# Fitting a nanobody to a putative pre-16S rRNA nuclease

The starting design is a 115-residue nanobody that sits side-on against its target, a putative pre-16S rRNA nuclease, touching it with both framework and CDR loops. Every structure and binding outcome here is a computer prediction, not a measurement.

Target sequence: MLDGRIMGLDVGDKTIGVAVSDLMGLTAQGVKTIKRVGKKKDIEELKAIIKEKQVNKIVSGLPKNMNGTLGPQGEKVIKFCELVKAETGIDVEFWDERLSTVAAERSLLEADVSRQKRKKVIDMLAAVIILQGYLDFKINS

Starting nanobody: QLQLVESGGGLVQAGGSMRLSCAASRNIDDYYMGWHRQAPGKQRELVAKIGRERATYADSVKGRFTISRDNTKNTVYLQMNSLKVEDTAVYYCAALLYRDGEEYWGQGTQVTVSS

Predicted starting complex, target first:
Amino acid sequence: MLDGRIMGLDVGDKTIGVAVSDLMGLTAQGVKTIKRVGKKKDIEELKAIIKEKQVNKIVSGLPKNMNGTLGPQGEKVIKFCELVKAETGIDVEFWDERLSTVAAERSLLEADVSRQKRKKVIDMLAAVIILQGYLDFKINS
Amino acid sequence: QLQLVESGGGLVQAGGSMRLSCAASRNIDDYYMGWHRQAPGKQRELVAKIGRERATYADSVKGRFTISRDNTKNTVYLQMNSLKVEDTAVYYCAALLYRDGEEYWGQGTQVTVSS
């Protein structure tokens, strides 16, 4: 299943972590952390990355309460992503961070030398983990 | 750096076949190779990719397109059969270096499928 280049998002109150898949859809690579200044300006930054990388799909983390219900943070993320879809025309799929967090972290930690593309992504780690978990799930399903 | 040059595009009737070639300027043993396409007014999409041996395809082309590579000739091929009008696009050869994640693109070749 090939989707082209996919952008991963970790939408927070003060920052948005951004990762993109490589052009073969194998690994997540950190791009930047957007310092949020307003929804319109934030989306302009996303549009620039979308154009540069030729992104055709977006995957966003969706924070949930420990009991699995959607809290105020999750509702904010959904509303932001609805605006992203409206402004970019690109579908946004939500990825449950609880489904991939352990597997994605293990994949990043257990990568062999050929996985040296695990860059210094500390500032963007959540977005990379979300996107890598999504990519690993799609490859293995 | 790696240079990629596509050839073999052109005009073909629906139902026909066409083979694209991508010549690399140097050895491609350590690269994932692939083909993307971009139809007018649409975003670029990955059509097929091949690692050392395993090939993977987009659903829209599965069963009709075959990617292959000949590392002794530094060349990648895309055999396109049962072509449809919706396959009309510019086709780009792409390469990804396994270790460093360096990405390379060709300049593209036009494929036009007429009804």

Numbering runs sequentially along each chain, not by an antibody scheme, and mutations are always in the binder.

A target loop presents two hydrophobic side chains, L23 and M24. The binder's H36, A94, E103 and W105 surround the leucine, while its Y32, L46, K49 and L96 meet the methionine. Binder E103 also forms a salt bridge with target R5, and binder T56 rests on target L2.

## CDR3 and the rim of the interface

Problem 1: Is T56D/D100T/E103M predicted to outperform the starting design?

Solution: No, it underperforms in the prediction and is dropped. Methionine cannot keep E103's salt bridge to target R5, and aspartate puts a charge where T56 meets the target's greasy L2. Either could hurt, but the variant has no reliable pose to inspect.

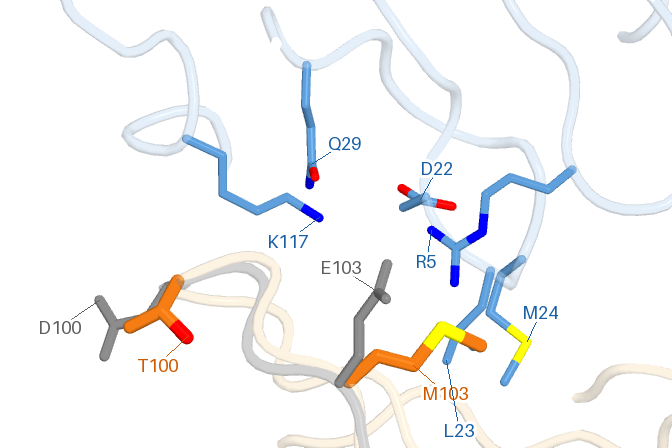
E103M and D100T overlaid on the earlier pose near target R5, L23 and K117, with old side chains gray, new ones orange and target residues blue. These views use one predicted model apiece and draw its polar contacts as dashes; some don't hold up in repeat predictions, and the text doesn't count them.

Problem 2: The claim is that T56D/E103Y is a better predicted binder than the starting design. Agree or disagree?

Solution: Disagree; it is predicted to bind worse, so the starting design stays. Again the partner for target R5 disappears and a charge arrives beside target L2. The variant's placement is uncertain, and neither mutation can be blamed alone.

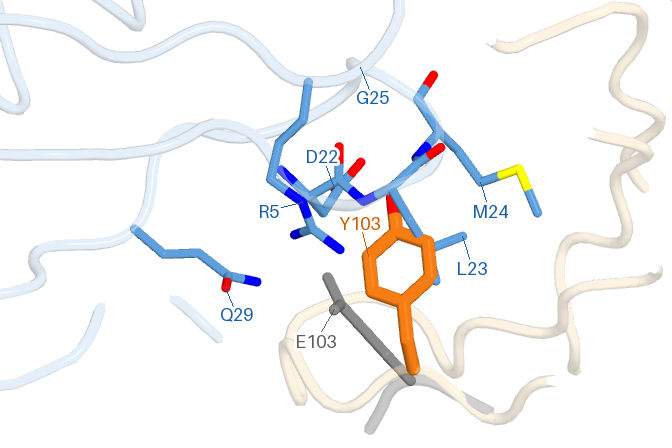
E103Y overlaid on the earlier pose near target R5, D22, L23 and M24.

Problem 3: What happens to binding when the binder carries D100T alone?

Solution: Predicted binding improves, and D100T is carried forward. A negative charge is removed, but neither residue touches the target consistently, so contacts do not explain the gain. It does suggest that the loss in step 1 comes from the other mutations.

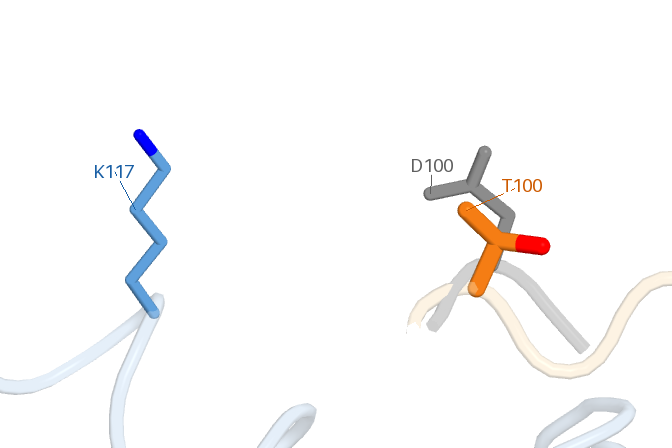
D100T shown with target K117.

## The face over the target's L23 and M24

Problem 4: Is G34I/Y104G expected to outperform the best design so far?

Solution: No, it is expected to fall far short and is discarded. Binder G34 grazes target M24, and binder Y104 grazes target L23. With no trustworthy new pose, we can only infer that isoleucine crowds the loop or that losing the tyrosine loosens CDR3.

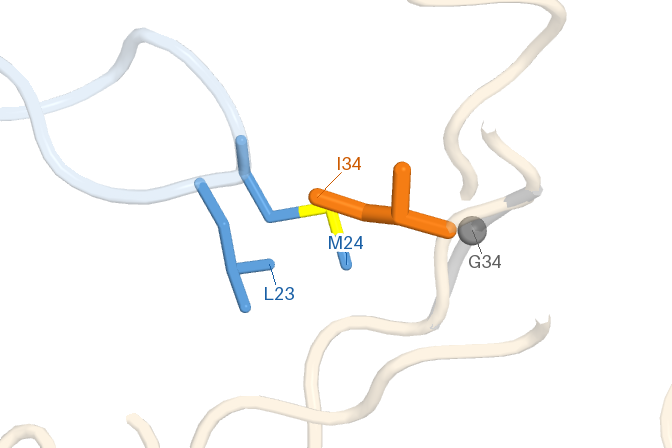
G34I overlaid on the earlier pose beside target L23 and M24.

Problem 5: The claim is that T56W/A95M improves predicted binding. Agree or disagree?

Solution: Disagree; it is modelled to bind worse and is not kept. T56 lies against target L2, and A95 just reaches target L23 and M24. Both replacements are much larger and may not fit, though the variant cannot be placed with confidence.

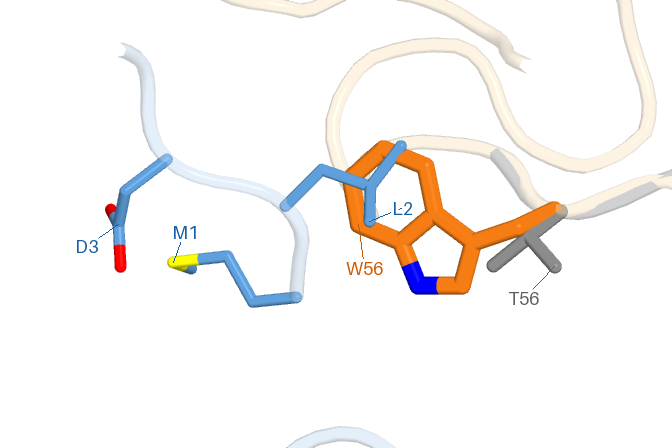
T56W overlaid on the earlier pose beside target M1, L2 and D3.

Problem 6: What happens to binding with Y32F/Y57R/L96F?

Solution: Predicted binding deteriorates sharply, and the variant is set aside. Beforehand, Y32 contacts target M24 and L26, L96 contacts target D22 and M24, and Y57 brushes target L2. No dependable pose emerges afterward, so the lost hydroxyl, the added charge and the bulkier ring at 96 all remain suspects.

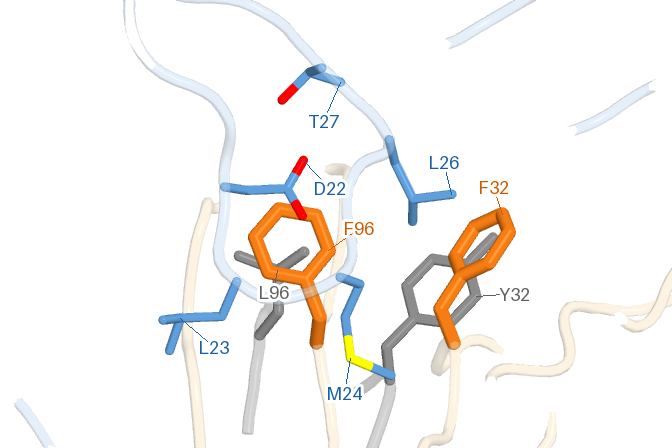
L96F and Y32F with target D22, M24 and L26.

## CDR2, CDR3 and the length of the target loop

Problem 7: Is G51V/L97N predicted to outperform the best design so far?

Solution: Yes, it comes out ahead in the prediction, and both mutations stay. Where glycine has no lasting contact, V51 nestles against target L26. This hydrophobic pairing plausibly outweighs the loss of binder Q43's hydrogen bond to the target V55 backbone. Position 97 has no regular partner before or after, but an indirect contribution is possible.

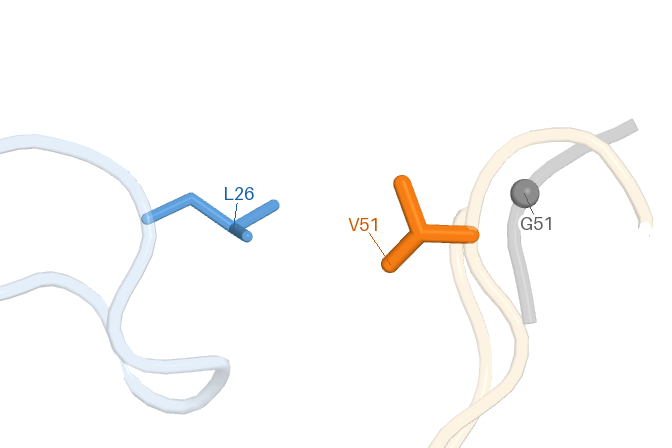
G51V beside target L26.

Problem 8: The claim is that R52N/L96V/E103Y makes a better predicted binder. Agree or disagree?

Solution: Agree; it is computed to bind better and becomes the best design so far. Y103 gives up glutamate's bonds to target R5 and the L23 backbone, and lies across target D22, L23 and M24. The smaller V96 still touches target D22 and M24, while position 52 remains unengaged.

The nanobody also shifts. Its H36 leaves target L23 to hydrogen-bond with target D3, its R44 pairs backbone to backbone with that aspartate, and its Q43 moves from target N56 to L2. E103Y also appears in the losing step 2, so its value may depend on the surrounding residues.

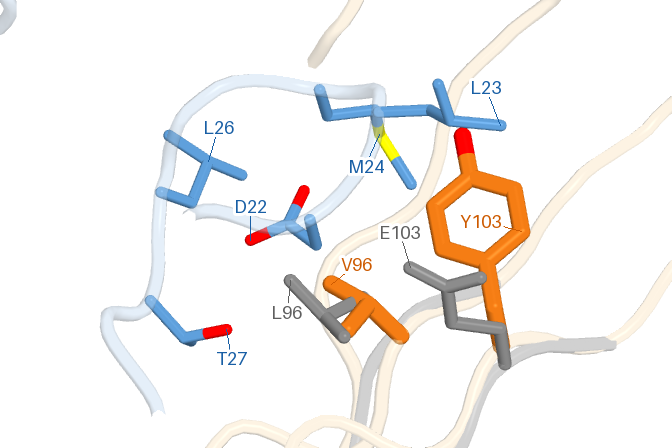
L96V and E103Y with target D22, L23 and M24, the old binder overlaid on the new pose.

Problem 9: What happens to binding when the binder carries G34R/R99S?

Solution: Predicted binding falls steeply, and neither mutation is kept. R99 has no stable target contact, whereas G34 skims target M24. The new pose is unresolved, but together with step 4 this suggests that position 34 has little room for a large side chain.

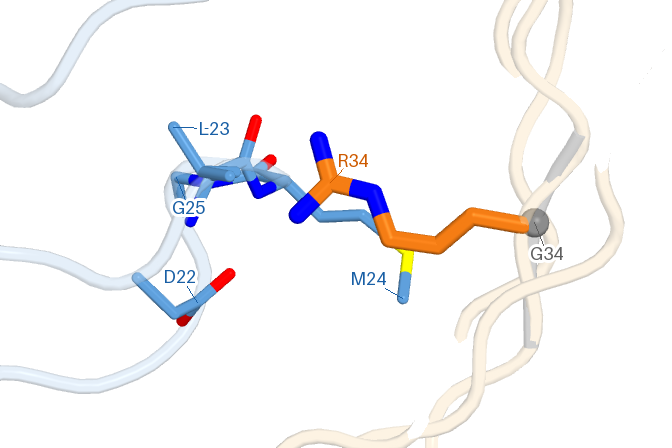
G34R overlaid on the earlier pose near target D22 through G25.

Problem 10: Is Y98K expected to outperform the best design so far?

Solution: No, it is expected to do far worse and is dropped. Y98 only brushes target T27, which hardly explains such a loss, and the variant has no reliable placement. The aromatic ring may help shape CDR3 in a way that flexible, charged lysine cannot.

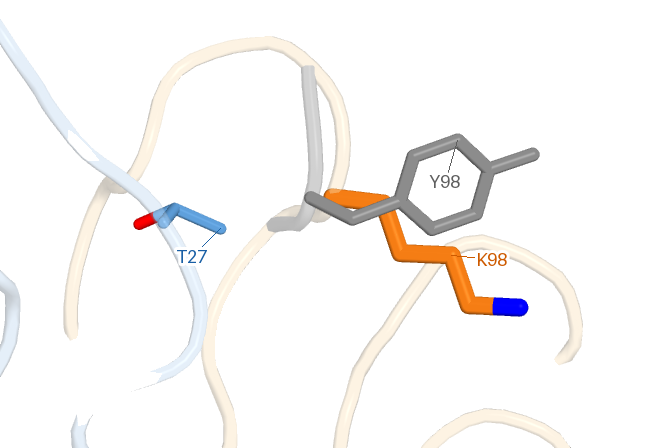
Y98K overlaid on the earlier pose beside target T27.

Problem 11: The claim is that K49L/G101Q strengthens predicted binding. Agree or disagree?

Solution: Disagree; modelled binding is much weaker, so the pair is discarded. K49 lies against target M24 and L26 and hydrogen-bonds to the M24 backbone, a bond that leucine's side chain cannot make. Glutamine may also crowd the spot where G101 skims target T27 and Q29. No clear pose is available to check either idea.

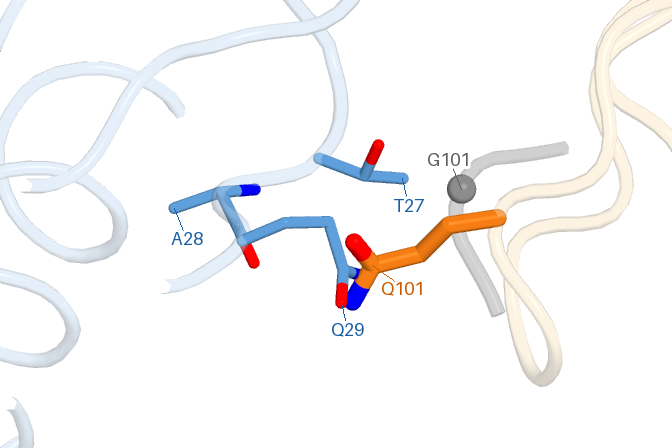
G101Q overlaid on the earlier pose near target T27, A28 and Q29.

Problem 12: What happens to binding with A55G/T56D?

Solution: Computed binding improves, and both mutations are carried forward. Contacts do not explain why: neither position holds the target before or after, and binder V96 loses touch with target M24. Unlike in steps 1 and 2, position 56 has already left target L2, which may make its charge easier to accommodate.

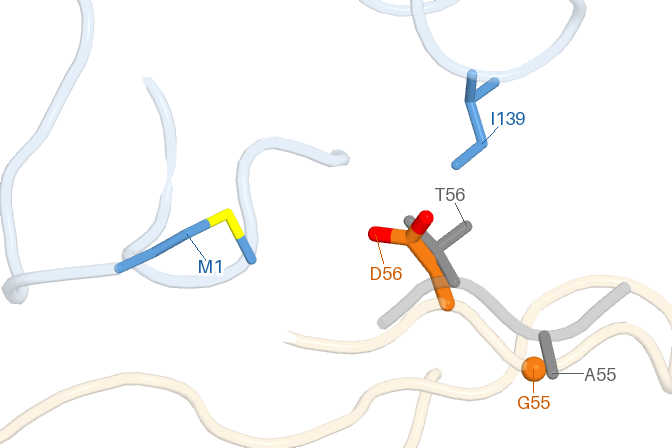
T56D and A55G shown with target M1 and I139.

## CDR3 against the target's D22, T27 and Q29

Problem 13: Is T100Y/G101N predicted to outperform the best design so far?

Solution: No, it is predicted to underperform and is not kept. By now the backbone of binder T100 hydrogen-bonds to target Q29, and Y100 loses that link. N101 settles against Q29 and binder V96 regains target M24, but this packing apparently does not compensate.

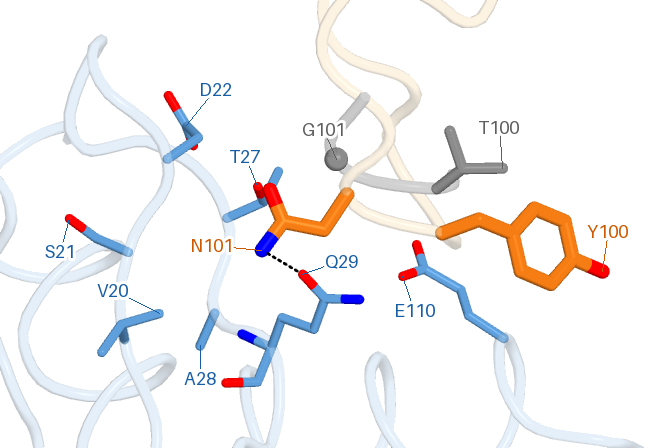
G101N and T100Y with target T27, A28 and Q29.

Problem 14: The claim is that V51I/V96I is a better predicted binder. Agree or disagree?

Solution: Disagree; it is computed to bind far worse, so both valines stay. I51 keeps target L26 and I139, I96 adds target T27 to D22, and binder H36 regains target L23. However, binder Q43 leaves target L2, and binder T100 loses its bond to target Q29. Even one extra carbon at each site may disturb a snug fit.

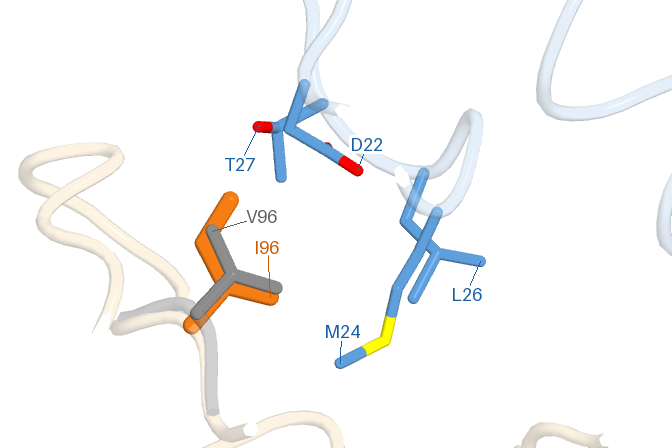
V96I with target D22, M24, L26 and T27.

Problem 15: What happens to binding when the binder carries V96T/Y103E?

Solution: Predicted binding deteriorates greatly, and the variant is dropped. T96 hydrogen-bonds to target D22, and E103 restores its bonds to target R5 and the L23 backbone. But the tyrosine's broad packing is gone, the pose shifts, and binder H36 and R44 let go of target D3. The polar bonds gained seem worth less than the arrangement they replace.

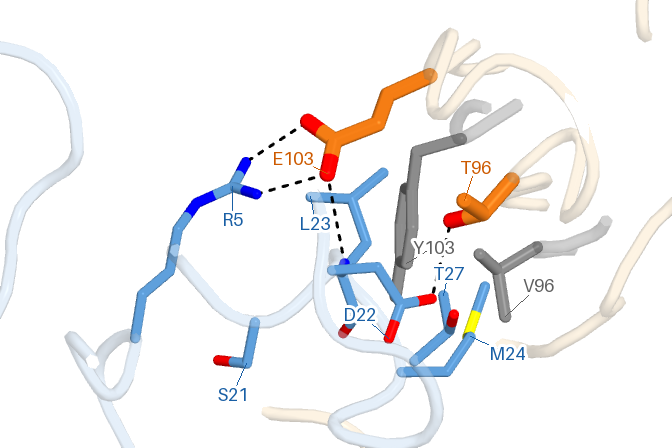
Y103E and V96T with target R5, D22, L23 and M24.

Problem 16: Is Y57F/G101Y expected to outperform the best design so far?

Solution: No, it is expected to trail by a wide margin and is set aside. Y101 leans on target T27 and A28 and hydrogen-bonds to target Q29 and Q132, yet binder T100 loses its own bond to Q29. Replacing glycine may strain CDR3. Position 57 has no settled contact either way, though its hydroxyl could matter within the nanobody.

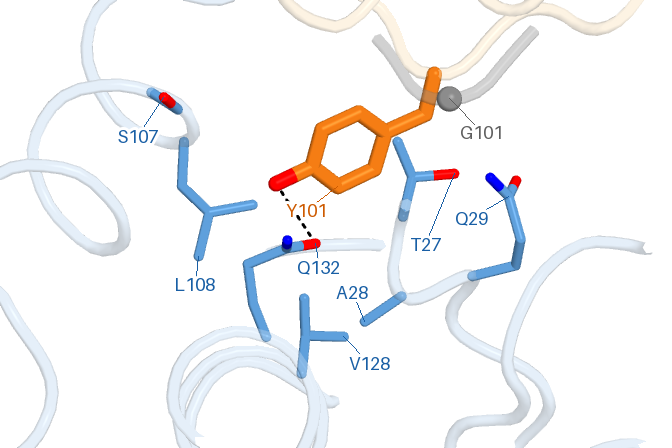
G101Y with target T27, A28, Q29 and Q132, the old binder overlaid on the new pose.

## The whole interface

The best design overall comes from step 12 and carries G51V/R52N/A55G/T56D/L96V/L97N/D100T/E103Y. It is predicted to bind far better than the starting design, with moderate confidence in the modelled interface.

Final nanobody: QLQLVESGGGLVQAGGSMRLSCAASRNIDDYYMGWHRQAPGKQRELVAKIVNERGDYADSVKGRFTISRDNTKNTVYLQMNSLKVEDTAVYYCAAVNYRTGEYYWGQGTQVTVSS

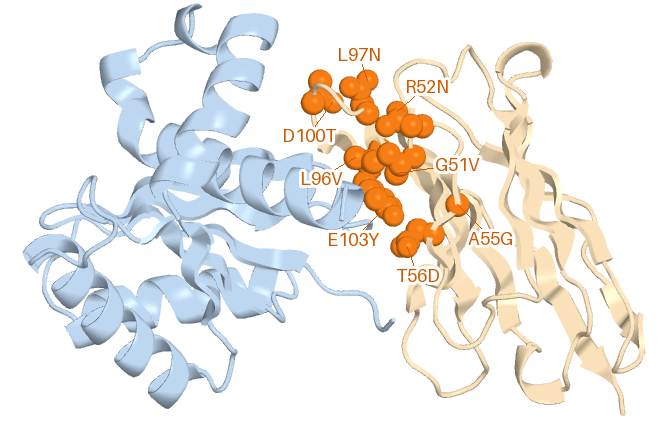
The final complex, with the target pale blue, the binder pale orange and side chains that differ from the start as orange spheres.

The predictions favor a binder that covers the target's hydrophobic loop with aromatic rings and compact side chains. Binder Y103 and W105 cover target L23, while binder L46, K49 and Y103 meet target M24, with the lysine also bonding to its backbone. Binder Y32 and V51 cover target L26, and binder V96 fits against target D22. Polar contacts secure the edges: binder H36 and R44 hold target D3, binder E45 and L46 bond to target M1, and the backbone of binder T100 reaches target Q29.

The predictions also favor keeping tyrosine at binder position 98 and, less certainly because those mutations come in pairs, glycine at 34 and 101, lysine at 49 and valine at 51 and 96. They argue against adding bulk at the glycine and valine sites, and against new contacts that cost the existing bonds to target D3 or Q29.